# Substitutions in a minibinder against ribosomal protein bL9

The target is large ribosomal subunit protein bL9 from Thioalkalivibrio sulfidiphilus.

Target sequence: MEVILLTKVENLGNLGDKVRVRDGYARNYLVPQGKAKYATAENIAEFEARRAELEKAAAEALAVAEARRAKLEALEPVTIASKSGGEGKLFGSVGTHDIAEAVTAAGVEVEKREVRMPLGPIRQTGEYDIELHLHTDVNATVKVVVVAEQ

Starting binder: SESDLEALVDEFARIAVRRAKEEGDEESLAEWAPLVEFVLQGIAEEEDREEYFELYLRKAREYWQ

In silico complex, binder last:
């Protein structure tokens, strides 16, 4: 008989696979153990509808992240003033928290955990392209200008 | 982003609980867990998948009550 797998089953298939098995294996093991359902038209439709509902929620989350990226990349360069000891060297640094605050103040809410700084905090005045990780598949770049504060 | 994934996992739990309550049993709720785990494999970094799946299970239990 045919069944739809509800989990990976070694040597048989993965979640969502429709597979043909011996009737006893389905009735006495796979189905009672919650590892499969009978591949009836009703069960197939229910499985596909549940999957589609989760995938729709995931697609909407991606669309929200892409809309945030568009807003972030349309921003004018974000200026951060920081105390300087001269020659462009900062007394402290500009880190992920400072960038998240400045971008949020500029009109697009950003959390510090979304800010990527692989070279560490900024310790010099200058212009920087800062990467924001908004979603597994969505990154944005924001221009940040660090200037001396007198 | 952790906040985007947390919000998505929260939405998955709300969807699963709502649908399982419409069907009238907790067994239907349990059938959602493998689907959520599978979808998370496509949207979460490998090192984060277990954490977000555990968050789903916790939220689904919370909303079921």
């Amino acid at each position: 008989m045919e069944v739809i797998l509800l989990t990976k089953v070694e040597n048989l298939g993965n979640l969502g696979d429709k597979v043909r098995v011996r009737d006893g294996y389905a009735r006495n093991y796979l189905v009672p153990q919650g590892k499969a359902k009978y591949a009836t038209a009703e069960n197939i439709a229910e499985f596909e509808a549940r999957r589609a509902e989760l995938e729709k929620a995931a697609a909407e989350a991606l669309a929200v992240a892409e809309a945030r990226r568009a807003k972030l990349e349309a921003l004018e360069p974000v200026t951060i003033a920081s105390k300087s000891g001269g020659e462009g060297k900062l007394f402290g640094s500009v880190g992920t928290h400072d960038i998240a605050e400045a971008v949020t103040a500029a009109g697009v809410e950003v959390e510090k955990r979304e800010v990527r700084m692989p070279l560490g905090p900024i310790r010099q005045t200058g212009e920087y392209d800062i990467e924001l990780h908004l979603h597994t598949d969505v990154n944005a770049t924001v221009k940040v200008v660090v200037v001396a504060e007198q | 982003s952790e906040s985007d994934l947390e919000a998505l996992v929260d939405e998955f739990a709300r969807i699963a609980v709502r649908r399982a309550k419409e069907e009238g049993d907790e067994e239907s709720l349990a059938e959602w867990a493998p689907l959520v785990e599978f979808v998370l494999q496509g949207i979460a970094e490998e090192e984060d998948r277990e954490e977000y799946f555990e968050l789903y299970l916790r939220k689904a239990r919370e909303y079921w009550q």

All structures and effects on binding described here are computed predictions, not laboratory measurements.

## The first helix and the flanking loops

The first candidate combines F12P, R18G, S28W and E45R and ranks far worse than the starting design, which is kept. Originally, binder Phe12 rests against target Leu54 and Ala57, and binder Arg18 forms a salt bridge with target Glu53. The candidate cannot be placed reliably on the target. Proline and glycine both disfavor helices, so the binder's first helix may be destabilized.

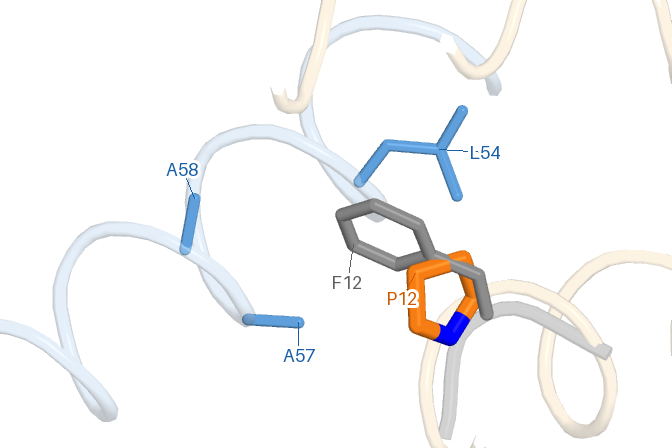
F12P, laid onto the earlier design's pose near target Leu54, Ala57 and Ala58, with the old side chain gray, the new one orange and target residues blue. In every panel, a dashed line is a polar contact in that particular model; the text goes by what most predictions agree on, which may be fewer bonds.

With D4M and I43V, computed binding goes up sharply. Binder Asp4 pairs with target Arg68 but lies near the like-charged Glu114, whereas Met4 packs against target Ala61 and His135. Binder residue 43 keeps its backbone hydrogen bond to target Thr136. Trading mixed electrostatics for nonpolar packing plausibly helps, though neither substitution is tested alone. Both are carried forward.

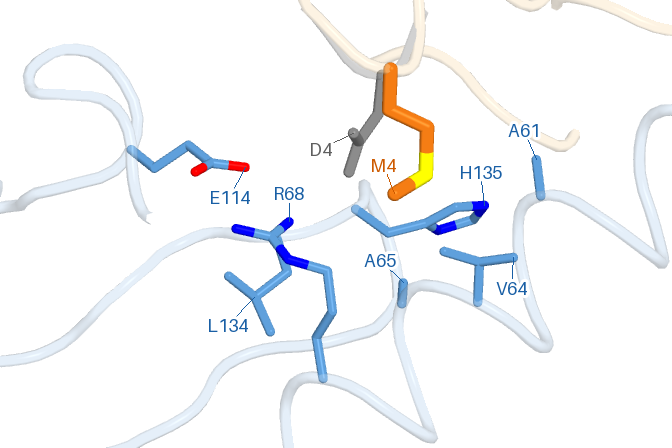
D4M among target Ala61, Arg68, Glu114 and His135.

S3Y with G42I is predicted to weaken binding greatly, and the pair is dropped. Binder Tyr3 lies against target Glu111 and Arg113, where serine only grazes Glu111, while binder Ile42 finds no stable partner. Binder Leu8 and Ile15 lose target Ala61 and Leu54, respectively, suggesting that the first helix sits less well.

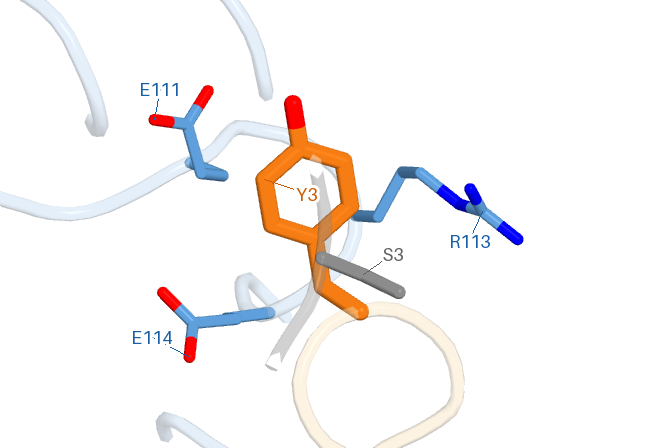
S3Y beside target Glu111, Arg113 and Glu114.

A candidate bearing S3A, M4S, F12L and L35I ranks far worse than the best design so far. Binder Ser4 hydrogen-bonds to target Glu111 in place of the methionine's packing, and the Ala3 backbone bonds to target Arg68. Binder residues 12 and 35 lose target Ala57 and Leu15, respectively. The new polar contacts apparently fail to make up for lost nonpolar ones.

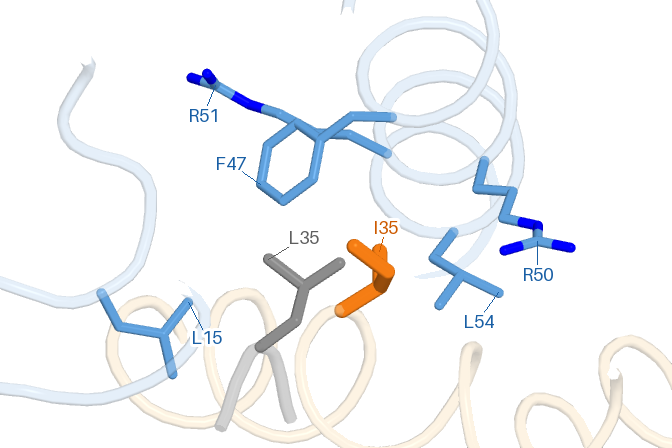
L35I with target Leu15, Phe47, Arg50, Arg51 and Leu54.

## The paired helices and the loop near target His135

Together, L5M, F38E, V39I and E45F are predicted to be advantageous, and all join the best design so far. Binder Glu45 contacts only target Thr136, while Phe45 also covers His133 and His135. Binder Ile39 stays on target Leu54, Glu38 gives up most of the former ring's contact with target Leu15, and Met5, like the leucine before it, has no consistent partner. Elsewhere, binder Met4 reaches target Val64 and binder Glu47 pairs with target Arg116, so the gain may have several sources.

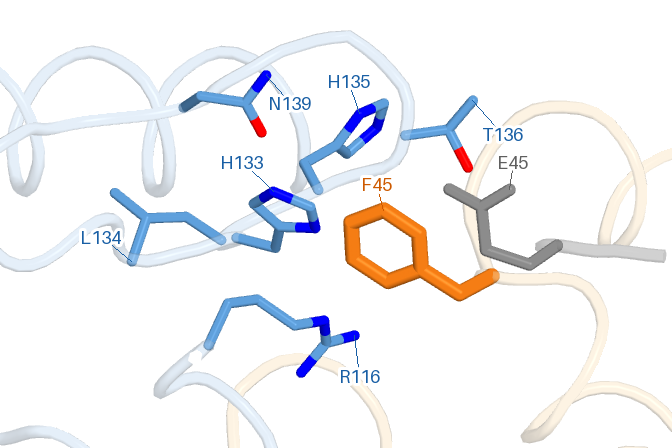
E45F near target Arg116, His133, His135 and Thr136.

Computed binding goes down with L8N and E38A, and neither is kept. Binder Leu8 spans target Ala57, Ala58 and Ala61, but Asn8 reaches only Ala61. Binder residue 38 merely brushes target Leu15 in either form. The likelier cause is therefore the polar amide, a poor match for a patch of alanine methyl groups.

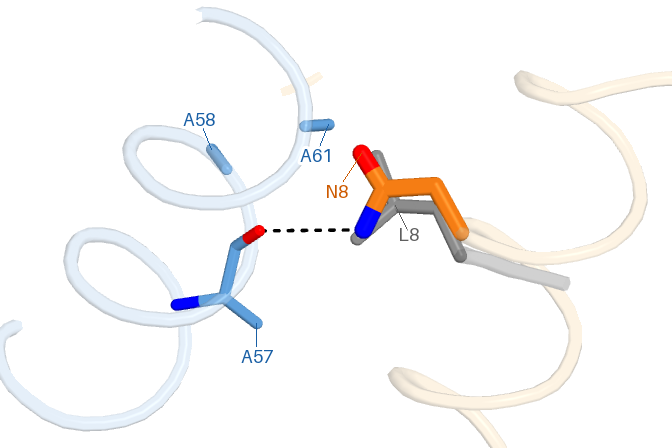
L8N facing target Ala57, Ala58 and Ala61.

The L35Y and F45L candidate is expected to be a much weaker binder and is set aside. Binder Tyr35 retains target Phe47, Arg50 and Arg51 but lacks leucine's contact with Leu15. Binder Leu45 holds target His133 while losing His135 and Thr136. Tyrosine may be too bulky for its site, although its effect cannot be separated from the loop change.

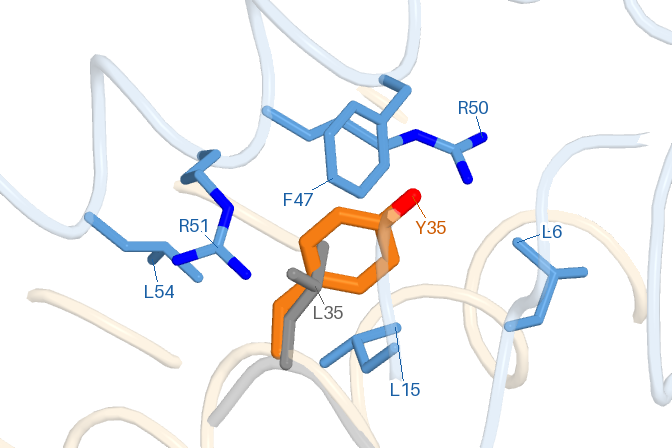
L35Y among target Leu15, Phe47, Arg50 and Arg51.

Introducing E11K and F12M is predicted to strengthen binding, and both substitutions are retained. Binder Glu11 places a negative charge near target Glu60; Lys11 turns that likely repulsion into a salt bridge and still touches target Ala57. Binder Met12 keeps target Leu54 but not Ala57, while binder Pro34 and Glu38 gain packing against target Leu15. Charge matching is a plausible explanation, though methionine may contribute.

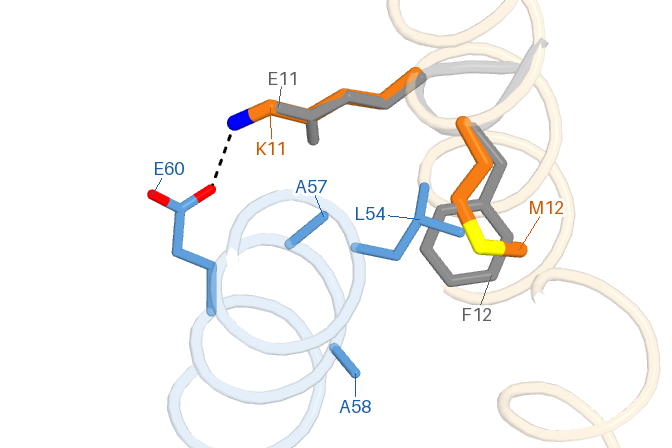
E11K and F12M alongside target Leu54, Ala57, Ala58 and Glu60.

V43I with F45P ranks worse than this new best design so far. Binder Ile43 preserves the backbone bonds to target Thr136 and adds target Ala58, but Pro45 keeps only target His133 of the ring's partners. Binder Met4 also leaves target His135, and binder Asp48 loses its salt bridge to target Arg113, perhaps because proline constrains the loop.

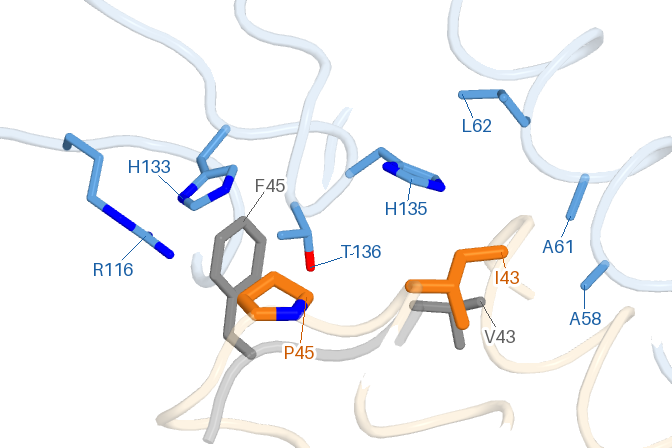
V43I and F45P with target Ala58, His133, His135 and Thr136.

## The surface around target Arg50 and Leu54

The pairing of L35F and E38H is predicted to be damaging and is not adopted. Like tyrosine, phenylalanine at binder position 35 misses target Leu15, hinting that leucine's shape fits better. Binder His38 still touches Leu15 but lacks the salt bridge that Glu38 makes with target Arg51 in the best design so far, consistent with histidine being mostly neutral.

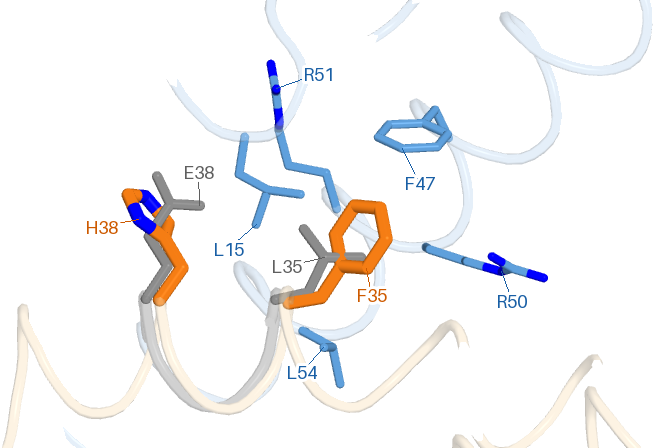
L35F and E38H near target Leu15, Phe47, Arg50 and Arg51.

When M12Y accompanies E31Q, computed binding falls steeply, so both are discarded. Binder Glu31 forms salt bridges with target Lys37 and Arg50, which neutral Gln31 reduces to hydrogen bonds. Binder Tyr12 adds contact with target Ala57 and a hydrogen bond to the Leu54 backbone, yet binder Val43 loses its backbone-to-backbone bond with target Thr136. The lost charge, a shift caused by the ring, or both could be responsible.

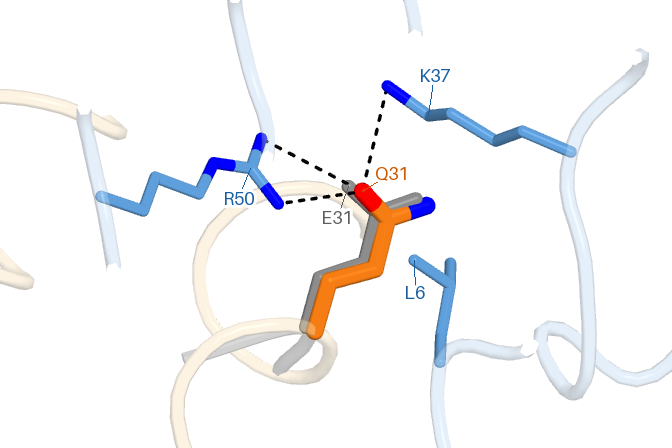
E31Q beside target Leu6, Lys37 and Arg50.

M12F plus E51Q gives a candidate expected to be a weaker binder than the best design so far. Binder Phe12 regains target Ala57, but Gln51 hardly reaches target Arg113, with which Glu51 forms a salt bridge. Binder Glu38 also loses its pairing with target Arg51. Reduced charge attraction may outweigh any benefit from the restored ring.

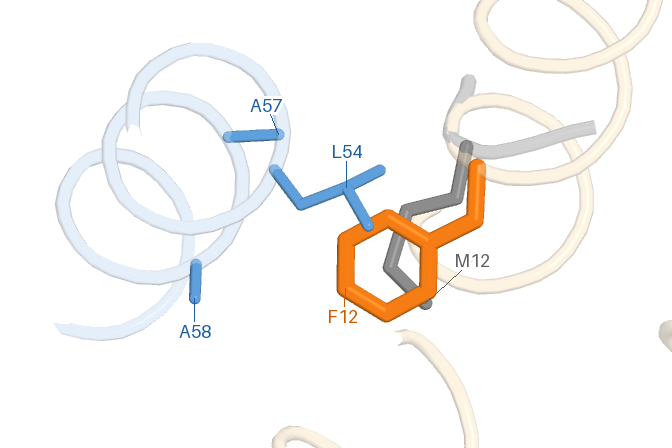
M12F facing target Leu54, Ala57 and Ala58.

## The target's Thr136 loop and the interface edges

S28A and V43R together rank far worse and are left behind. Binder Ala28 cannot make serine's hydrogen bond to target Arg50. Binder Arg43 gains a salt bridge to target Glu55 and contact with Ala58, but loses valine's backbone-to-backbone bond to target Thr136, although another bond to that residue survives. The long side chain may pull the backbones out of alignment.

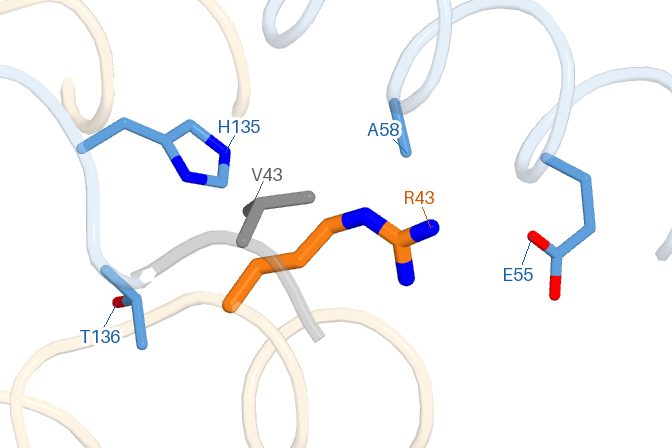
V43R among target Glu55, Ala58, His135 and Thr136.

G42D with F45A is predicted to be tolerated, ranking about level with the best design so far, which stays unchanged. Binder residue 42 remains marginal to the interface, and Ala45 gives up the ring's packing against target His133, His135 and Thr136. The contacts do not explain why this costs so little, but Phe45 appears dispensable, at least alongside Asp42.

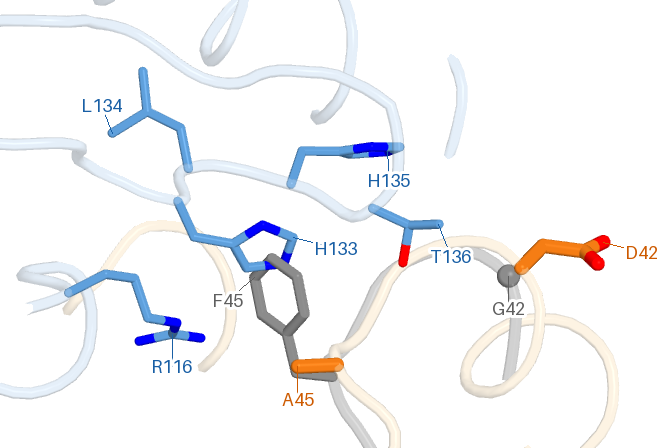
F45A and G42D near target Arg116, His133, His135 and Thr136.

Combining L8M, S28F, A44Y and F45V is predicted to be highly damaging, and none is carried forward. Binder Met8 keeps leucine's alanine partners on the target, and Tyr44 keeps the backbone bond to target Thr136. Binder Phe28 loses the hydrogen bond to target Arg50, Val45 only skims the surface, and Pro34 leaves target Leu6 and Leu15. Given the result with Ala45, losing that ring is unlikely to be the whole cause.

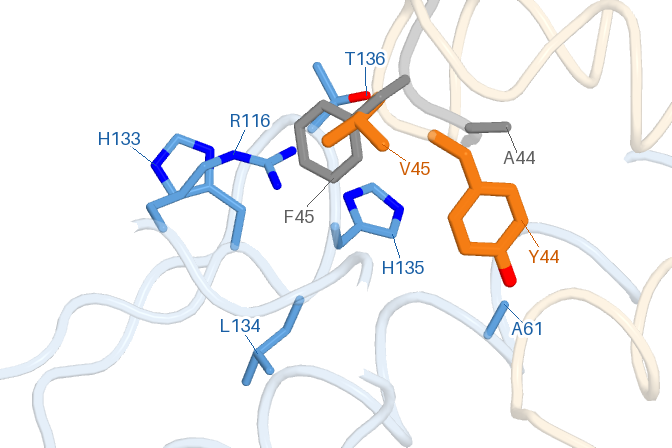
F45V and A44Y with target Arg116, His133, His135 and Thr136.

## Charged partners around the interface

With R18N and E51W, the candidate ranks worse and is dropped. Binder Asn18 no longer reaches target Glu53, and Trp51 lies against target Arg113 without glutamate's salt bridge. Binder Tyr52 also loses its hydrogen bond to that arginine. Aromatic packing seems insufficient to replace these polar interactions.

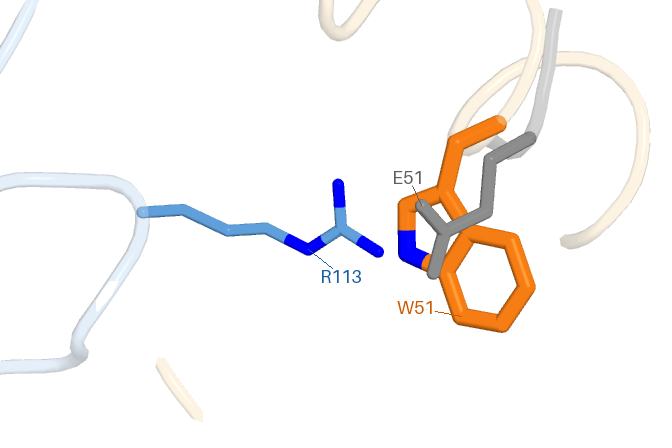
E51W next to target Arg113.

K11M and E31Y are jointly predicted to weaken binding, leaving the best design so far in place. Binder Met11 still touches target Ala57, and Tyr31 rests against target Leu6, Lys37 and Arg50. However, their predecessors' salt bridges to target Glu60, Lys37 and Arg50 are gone, as is the hydrogen bond from binder Ser28. This suggests that charge matters here beyond simple contact.

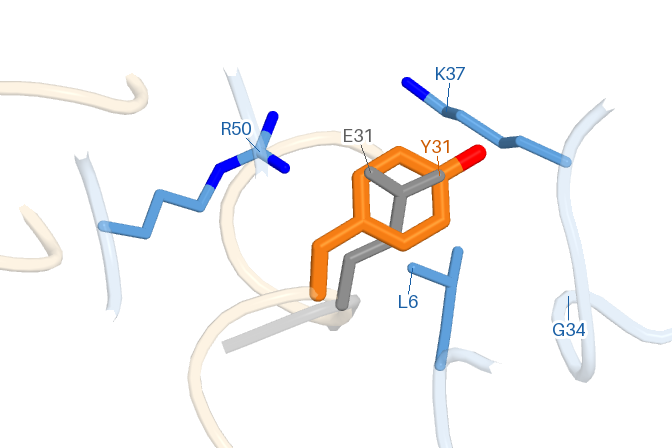
E31Y beside target Leu6, Lys37 and Arg50.

A candidate with L8R, E38Q, F45V and D48E ranks far worse and is not kept. It has no dependable predicted placement, so its contacts are unknown. Binder Arg8 would bring a bulky charge onto the target's alanine patch, and Gln38 would forfeit the salt bridge to target Arg51; either could contribute.

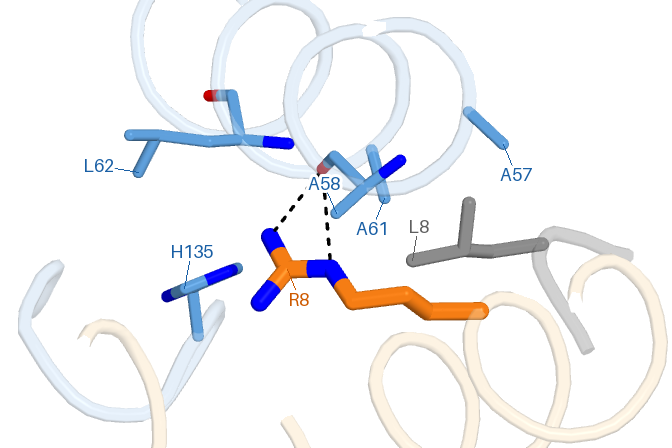
L8R with target Ala57, Ala58, Ala61, Leu62 and His135.

## The whole interface

The best design overall carries D4M, L5M, E11K, F12M, F38E, V39I, I43V and E45F. It ranks far better than the starting design, and its interface is predicted with confidence.

Final binder: SESMMEALVDKMARIAVRRAKEEGDEESLAEWAPLVEEILQGVAFEEDREEYFELYLRKAREYWQ

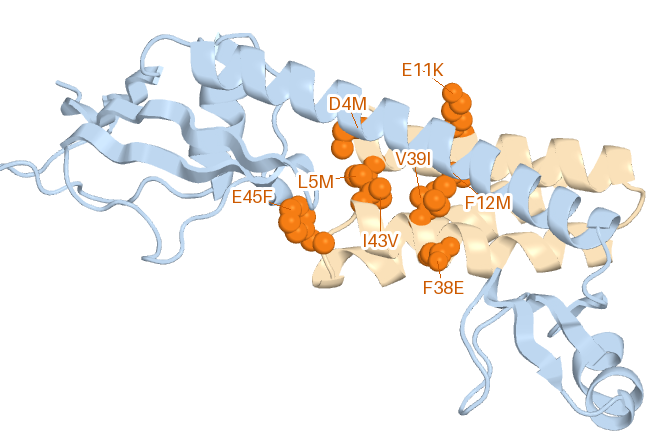
The final complex, with the target pale blue, the binder pale orange and side chains that differ from the start as orange spheres.

Because substitutions are always tested in groups, preferences at single positions are inferences. The predictions favor nonpolar, nonaromatic side chains at several binder positions along the target's long helix: Met4 and Leu8 on the alanine-rich stretch from Ala57 to Ala65, Met12 and Ile39 on Leu54, and Leu35 among Leu15, Phe47, Arg50 and Arg51. They also favor a compact Val43 whose backbone bonds to target Thr136. Binder Phe45 covers the nearby target histidines but appears replaceable by alanine when Asp42 is present.

Around this core, the predictions favor complementary charges: binder Lys11 and Arg18 opposite target Glu60 and Glu53, binder Glu31 opposite target Lys37 and Arg50, binder Glu38 opposite target Arg51, and binder Glu47, Asp48 and Glu51 opposite target Arg116 and Arg113. A small polar Ser28 on the binder adds a hydrogen bond to target Arg50. On the binder side, the predictions disfavor polar residues at positions 4 and 8, rings at 35, arginine at 43, helix breakers in the first helix, and neutral replacements for the residues that form salt bridges.